The target was Immunity protein 26.

Target sequence: MKYFEKKEGNIFFIPLFLSNDIKDNTKNYSKINFNIEENYAFGRLIEIDKSKGDLIEIFNYTGNIPNDKDDIVKSGLMFDPLHISMAFTKNRWRFVFEELAYDREKYSNYSKITFLLGDEYDPKLWIGGKIKSIKKYDTNKYNECIVYTPTEIEIMIKERISSNK

Starting binder sequence: MRRFRRLVRPAIRRHPRPLPPYTEEEALAVVARALTRRLRRQGQRDPSSVEEAYDRFPHLSPDAMFAFFREEVSRRR

Structure prediction before any mutation:
Amino acid sequence: MKYFEKKEGNIFFIPLFLSNDIKDNTKNYSKINFNIEENYAFGRLIEIDKSKGDLIEIFNYTGNIPNDKDDIVKSGLMFDPLHISMAFTKNRWRFVFEELAYDREKYSNYSKITFLLGDEYDPKLWIGGKIKSIKKYDTNKYNECIVYTPTEIEIMIKERISSNK
Amino acid sequence: MRRFRRLVRPAIRRHPRPLPPYTEEEALAVVARALTRRLRRQGQRDPSSVEEAYDRFPHLSPDAMFAFFREEVSRRR
Repeated sequence: MKYFEKKEGNIFFIPLFLSNDIKDNTKNYSKINFNIEENYAFGRLIEIDKSKGDLIEIFNYTGNIPNDKDDIVKSGLMFDPLHISMAFTKNRWRFVFEELAYDREKYSNYSKITFLLGDEYDPKLWIGGKIKSIKKYDTNKYNECIVYTPTEIEIMIKERISSNK
Repeated sequence: MRRFRRLVRPAIRRHPRPLPPYTEEEALAVVARALTRRLRRQGQRDPSSVEEAYDRFPHLSPDAMFAFFREEVSRRR
């Protein structure tokens, strides 16, 4: 299996068959030999961000690694975009397709991506890379800017799949 | 981080049932997020780091840490 570098626009797999627990202090997954015939979810790296975690989108397609990335992309998004940490740096999620002519707006609707930032004292809204002050820290209206762990996302994916929604 | 790792191990031993497969580093980050929510409810500013979040709770017991962890992961499901 050929892997690609961590680069905005590239598509990575998310193994749905890994088992980790709190007592496991695994720092790196590089020794794992992943099989193309196992069950994966897939995402795209939208923006590298060291402070909020990397911005990603996750697709509806799950299954074996397809020959054509369009099978993944055409499936649409499983969730609103998310921030992730500990996934790529641990080599737990790996890039399997390139998007050579990636444009954030064209491919990922970047200007519409929205996160609630700050706190009750200084509420802010992040929209497509721009930040503005707002009146209220309203979690009913906007998604919080949470930096997820890979285990959290993998569980969320499995739950979404089992609910058939 | 060493002080907080000592809290996680006793929590795991007290609750040996199959937990979702989180690494220690993941569990620490999840708990820190829950602590930040508690601080917000108390009218306090967000901590600037995971370490600061834990420093604001100097009496955090292993049982309390596990309770924060379970609360935070339940909010996502």

Every structure and binding outcome described here was computed, and none was measured.

The first variant had isoleucine in place of the binder's Pro21 and lysine in place of Arg40. Its predicted interaction lost a great deal of strength against the starting design, which remained the template. Pro21, in a loop, had rested against target Ser19, Asn20 and Thr151, while Arg40, on helix 2, had hydrogen-bonded to target Tyr137 and formed a salt bridge with Glu144. The variant could not be placed reliably on the target. Losing either proline's rigidity or arginine's branched hydrogen-bonding tip may have mattered.

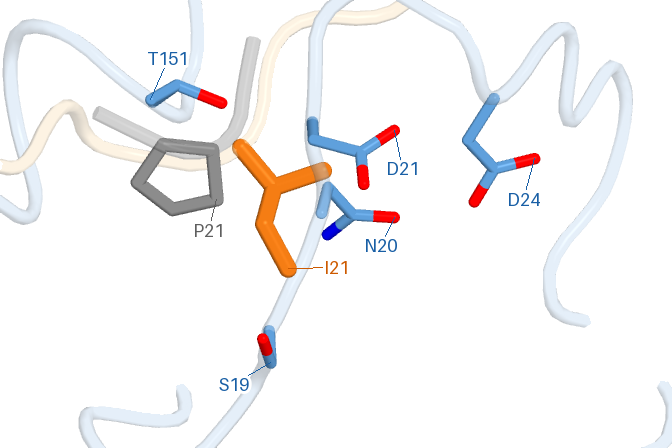
Isoleucine (orange) in place of Pro21 (gray), overlaid on the template's pose, with target Ser19, Asn20, Asp21, Asp24 and Thr151 (blue). In every panel, a dashed line is a polar contact in that particular model; the description keeps to bonds found in a majority of the models.

Alanine in place of Pro20 with asparagine in place of Asp46 read as a probable gain in predicted affinity, and this variant became the template. The loop residue Asp46 had held a negative charge near target Asp119. Neutral Asn46 lay against that aspartate, hydrogen-bonded to it through its own backbone, and also bonded to the backbone of target Gly118. Ala20 made no lasting contact, so relief of repulsion seemed the likelier cause, though neither substitution was tested alone.

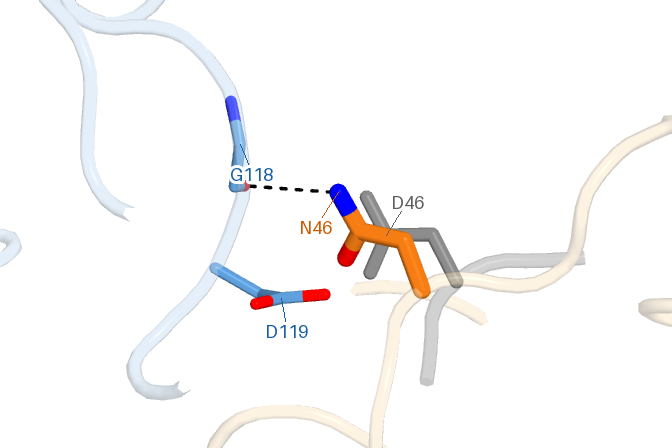
Asparagine in place of Asp46, with target Gly118 and Asp119.

Aspartate in place of Thr23 and leucine in place of Ala29 produced much weaker predicted binding, and neither was carried forward. Thr23 had only grazed target Ile22 and Tyr29, as Ala29 had target Met86. Such light contacts did not explain the loss, and the variant gave no dependable model of new ones.

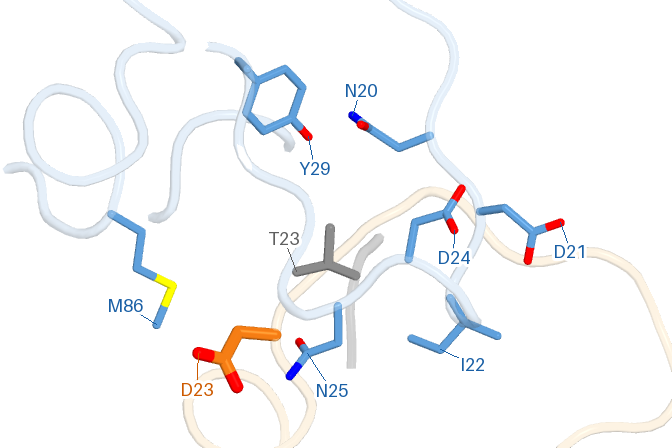
Aspartate in place of Thr23, on the template's pose, near target Ile22, Asp24 and Tyr29.

Applied to the template, alanine in place of Val30 and proline in place of Arg40 strongly disfavored modelled binding and were dropped. Val30 had leaned on target Glu152, and Arg40 had lain against target Asp119 and Tyr137 while pairing with Glu144. No clear binding position emerged. Proline removed the charge and could also have distorted helix 2.

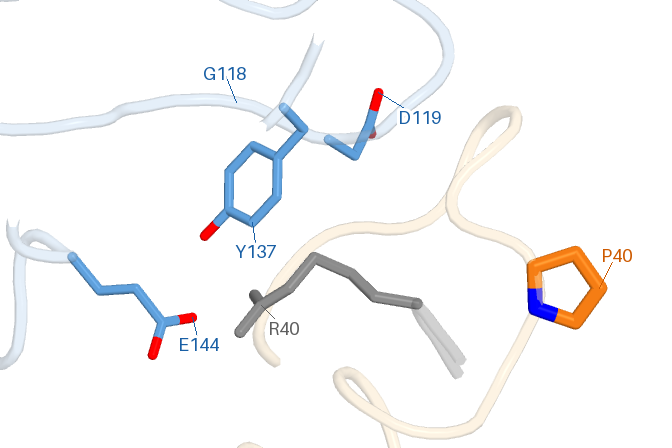
Proline in place of Arg40, on the template's pose, near target Asp119, Tyr137 and Glu144.

The next variant carried valine in place of Pro16, lysine in place of Thr23, leucine in place of Glu25 and asparagine in place of Val73. Its computed interaction lost much of the template's strength, and it was set aside. Of the replaced residues, only Glu25 on helix 2 had made substantial contacts, lying against target Met86 and forming a salt bridge with Lys90. The new contacts were uncertain, but leucine could not have supplied that charge.

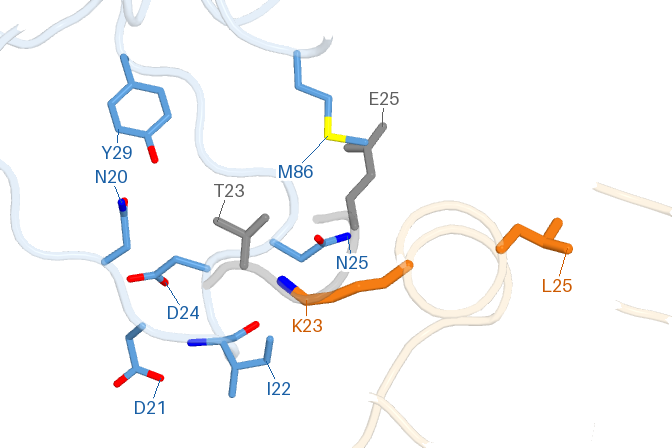
Lysine in place of Thr23 and leucine in place of Glu25, on the template's pose, near target Ile22, Tyr29 and Met86.

Isoleucine in place of Val30 with aspartate in place of Asn46 probably made no real difference to predicted affinity, so the template stood. The larger Ile30 kept the contact with target Glu152 and also reached Thr149. Asp46 lost the bonds to target Gly118 and Asp119, while binder Arg40 let go of target Tyr137 and Glu144. Extra packing may have offset those losses.

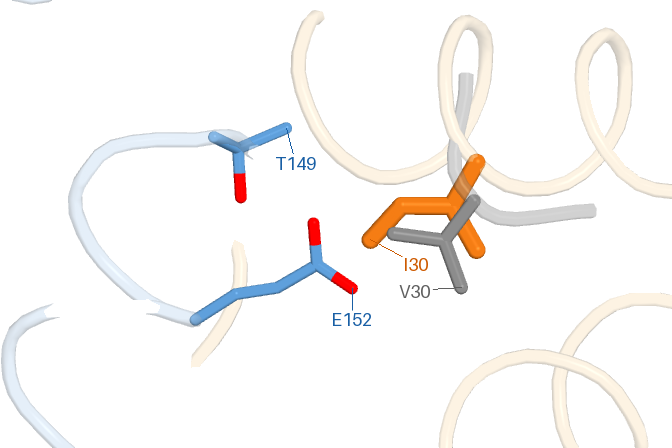
Isoleucine in place of Val30, with target Thr149 and Glu152.

Aspartate in place of Arg40 and lysine in place of Arg76 produced far weaker computed binding and were not kept. Arg76 had made no steady contact, whereas Arg40 had sat by the acidic target residues Asp119 and Glu144. The complex could not be modelled with confidence, but turning attraction into repulsion at that patch was a plausible cause.

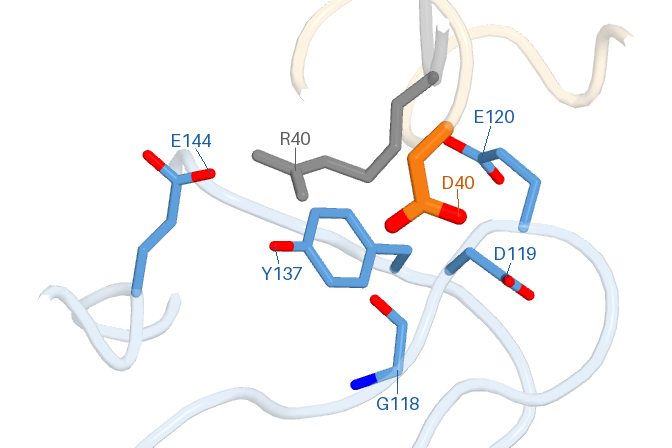
Aspartate in place of Arg40, on the template's pose, near target Asp119, Tyr137 and Glu144.

Valine in place of Glu25 and histidine in place of Asn46 heavily disfavored predicted binding, leaving the template unchanged. The variant found no settled position. Valine could not pair with target Lys90 and generally suits helices poorly, while histidine's ring may not have fitted where asparagine had met target Gly118 and Asp119.

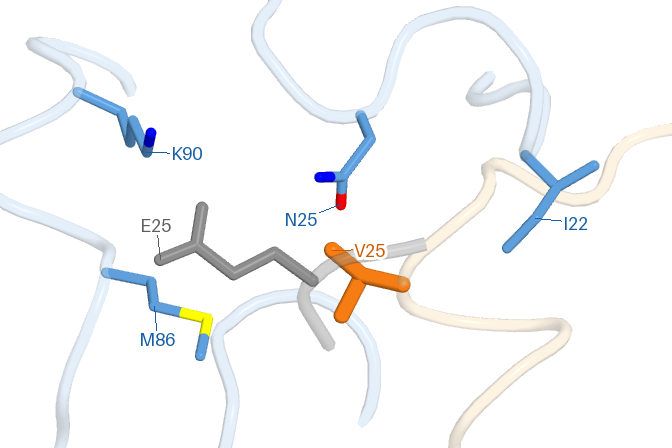
Valine in place of Glu25, on the template's pose, near target Met86 and Lys90.

With tyrosine in place of Leu19, phenylalanine in place of Tyr22, alanine in place of Glu25 and leucine in place of Arg37, the modelled interaction lost strength sharply, and the template was retained. No trustworthy complex emerged. Two salt bridges had been removed together, from Glu25 to target Lys90 and from Arg37 to target Glu144. That probably mattered more than the changes at Leu19, which had no lasting contact, or Tyr22, where an aromatic ring remained.

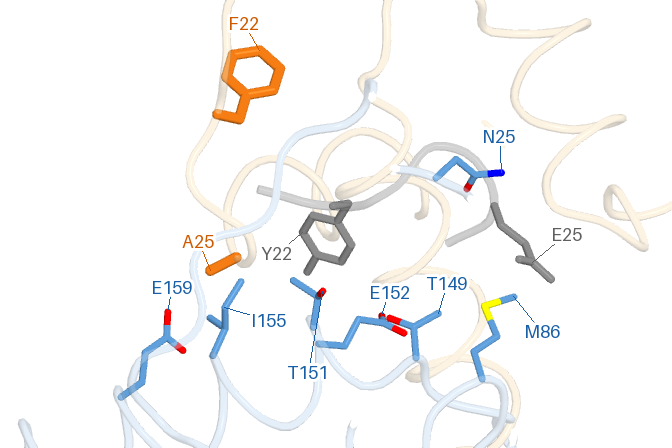
Phenylalanine in place of Tyr22 and alanine in place of Glu25, on the template's pose, near target Met86, Thr151, Glu152 and Ile155.

Another variant combined asparagine in place of Glu25, tryptophan in place of Glu26, threonine in place of Ala27 and tyrosine in place of Arg77. It read as a large probable loss in predicted affinity and was discarded. Glu26 had formed a salt bridge with target Arg92, nestled against Met86, Thr149 and Pro150, and hydrogen-bonded to the side chain and backbone of target Thr151. The variant's placement was unclear, but bulky, neutral tryptophan was unlikely to reproduce that network, and the charge at binder position 25 was gone too.

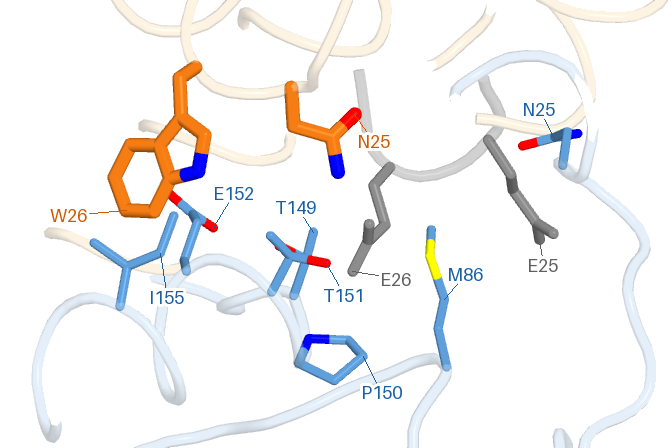
Tryptophan in place of Glu26 and asparagine in place of Glu25, on the template's pose, near target Met86, Thr149, Pro150 and Thr151.

Lysine in place of Glu25 and glycine in place of Ala27 produced much weaker modelled binding, so the template stayed. There was no reliable complex to inspect. Lysine would have set a positive charge beside target Lys90, and although Ala27 had no steady contact to lose, glycine may have loosened helix 2.

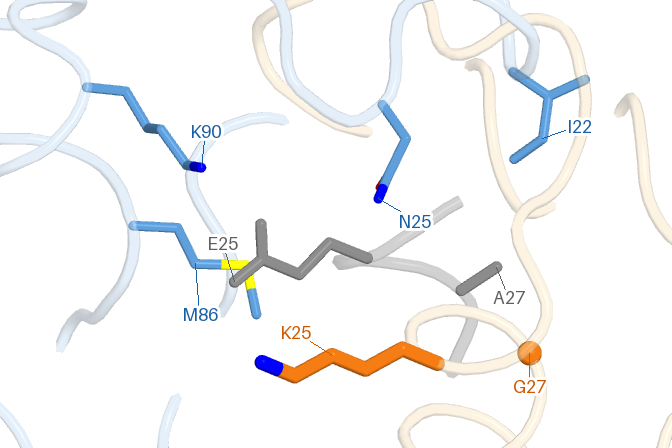
Lysine in place of Glu25 and glycine in place of Ala27, on the template's pose, near target Met86 and Lys90.

Applied together, leucine in place of Ala29, aspartate in place of His59, isoleucine in place of Val73 and alanine in place of Arg76 favored predicted binding, and all four entered the template. Leu29 settled against target Met86, a hydrophobic side chain that alanine had hardly reached. On helix 4, Ile73 brushed target Glu152 and Ala76 brushed target Tyr148, Glu152 and Met156, while Asp59 made no lasting contact. Binder Arg17 also gained a salt bridge to target Asp24 and a hydrogen bond to the backbone of target Ile22. Leucine's packing plausibly contributed, though it was not isolated. Its presence here suggested that Asp23 had been the trouble in their earlier pairing.

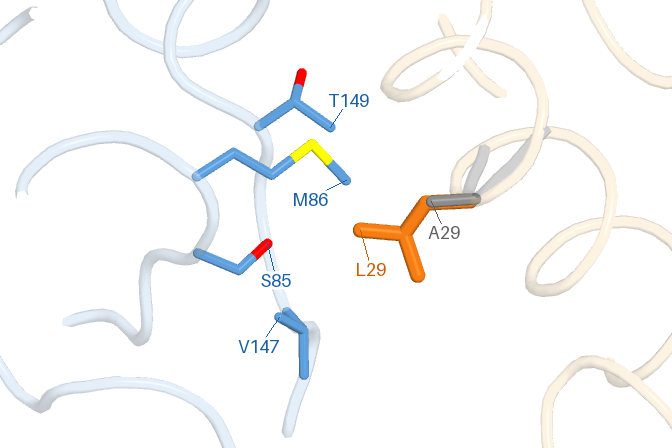
Leucine in place of Ala29, with target Ser85, Met86, Val147 and Thr149.

With alanine in place of Leu28 and arginine in place of Asp55, the predicted interaction lost strength against the template, which was kept. Neither position engaged the target steadily before or after. Binder Arg17 lost its bond to target Ile22 and Leu29 gained contact with target Val147, but these shifts did not clearly explain the result.

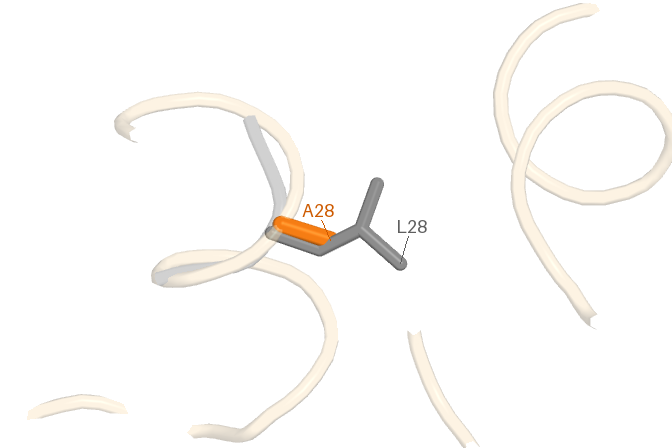
Alanine in place of Leu28, with no target residue near enough to draw.

Phenylalanine in place of Tyr22, aspartate in place of Asn46, histidine in place of Asp59 and valine in place of Ile73 amounted to a probable loss in computed affinity and were not adopted. Phe22 covered target Thr151, Glu152 and Ile155 as tyrosine had, while Val73 gave up a light contact with target Glu152. Asp46 lost the bond to target Gly118 and brought a like charge near Asp119. Repulsion may have contributed, although Asp46 had been tolerated alongside Ile30.

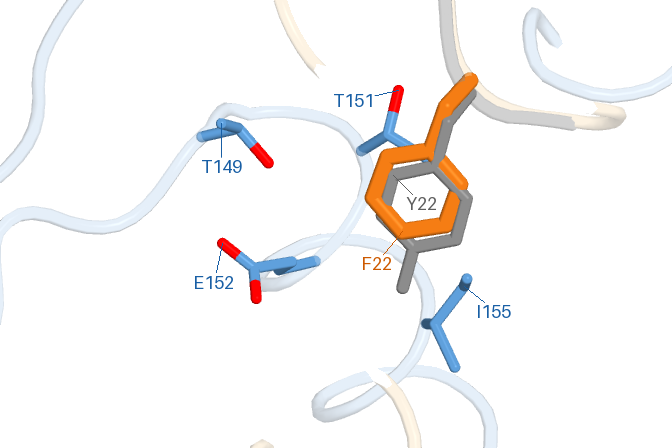
Phenylalanine in place of Tyr22, with target Thr149, Thr151, Glu152 and Ile155.

Aspartate in place of Glu25, phenylalanine in place of Arg37 and tyrosine in place of both Gln44 and Asn46 produced far weaker predicted binding, and the template stood. The binder shifted on the target. Asp25 kept the charge but only skimmed target Met86 and Lys90, suggesting that glutamate's length mattered too. Phe37 traded the salt bridge to target Glu144 for glancing contacts, and neither tyrosine found a steady partner.

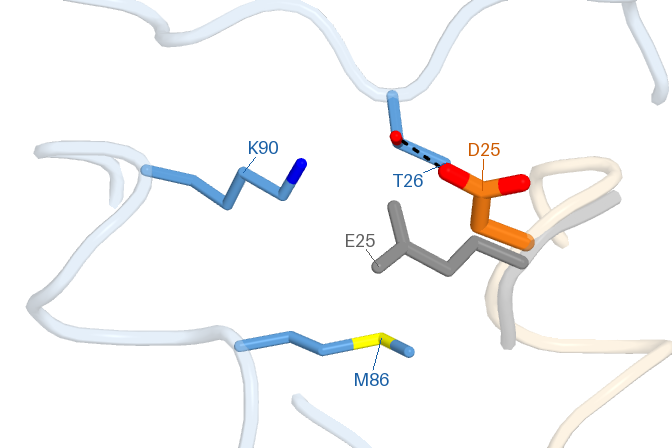
Aspartate in place of Glu25, with target Thr26, Met86 and Lys90.

Arginine in place of Glu24 and aspartate in place of Arg45 strongly disfavored computed binding and were left out. Binder Glu24 had lain against target Asp24, their backbones hydrogen-bonded, and Arg45 had rested on target Tyr121. The variant could not be positioned with confidence. Charge alone would have favored arginine beside target Asp24, so the loss may instead have come from adding an acid to the loop facing target Asp119.

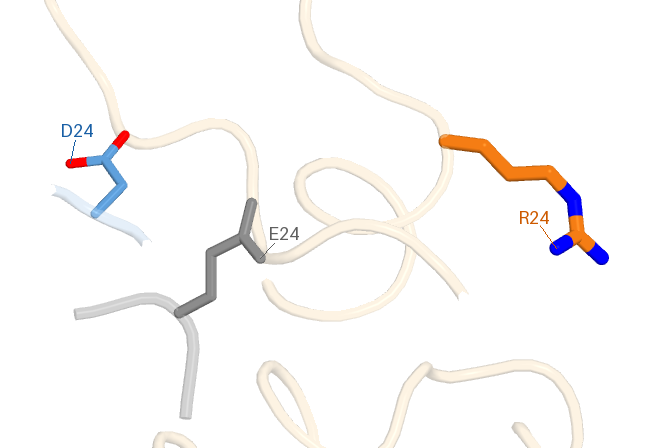
Arginine in place of binder Glu24, on the template's pose, near target Asp24.

The best design overall carried Ala20, Leu29, Asn46, Asp59, Ile73 and Ala76. It was predicted to bind far better than the starting design, with a confidently modelled interface.

Final binder sequence: MRRFRRLVRPAIRRHPRPLAPYTEEEALLVVARALTRRLRRQGQRNPSSVEEAYDRFPDLSPDAMFAFFREEISRAR

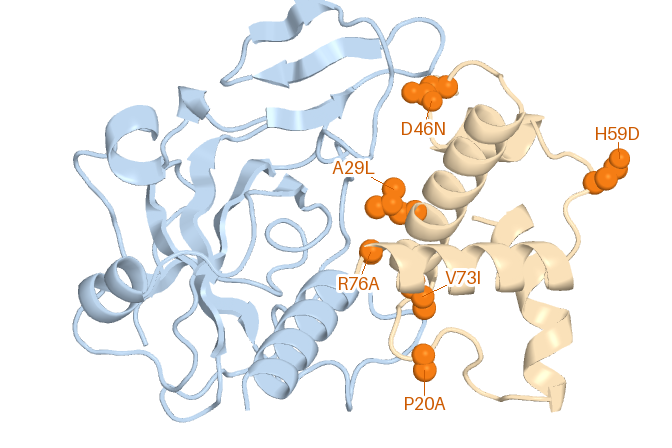
The final complex, with the target pale blue, the binder pale orange and side chains that differ from the start as orange spheres.

The predictions favored a binder whose helix 2 matched the target's charges: glutamates at 25 and 26 for target Lys90 and Arg92, arginine at 33 for target Glu152, and arginines at 37 and 40 for target Glu144. In the binder's loops, Pro21 and an aromatic ring at 22 covered target Thr151, Arg17 paired with target Asp24, and Arg45 lay on target Tyr121. The predicted gains came in variants with hydrophobic leucine at 29 against target Met86 and neutral, hydrogen-bonding asparagine at 46 beside target Gly118 and Asp119. The predictions argued most consistently against replacing binder Glu25 or Arg40. They also cautioned against losing Arg37, or placing aspartate at 23 or 45, a ring at 46, or proline or glycine within helix 2. Because substitutions always came in groups, each preference remained an inference.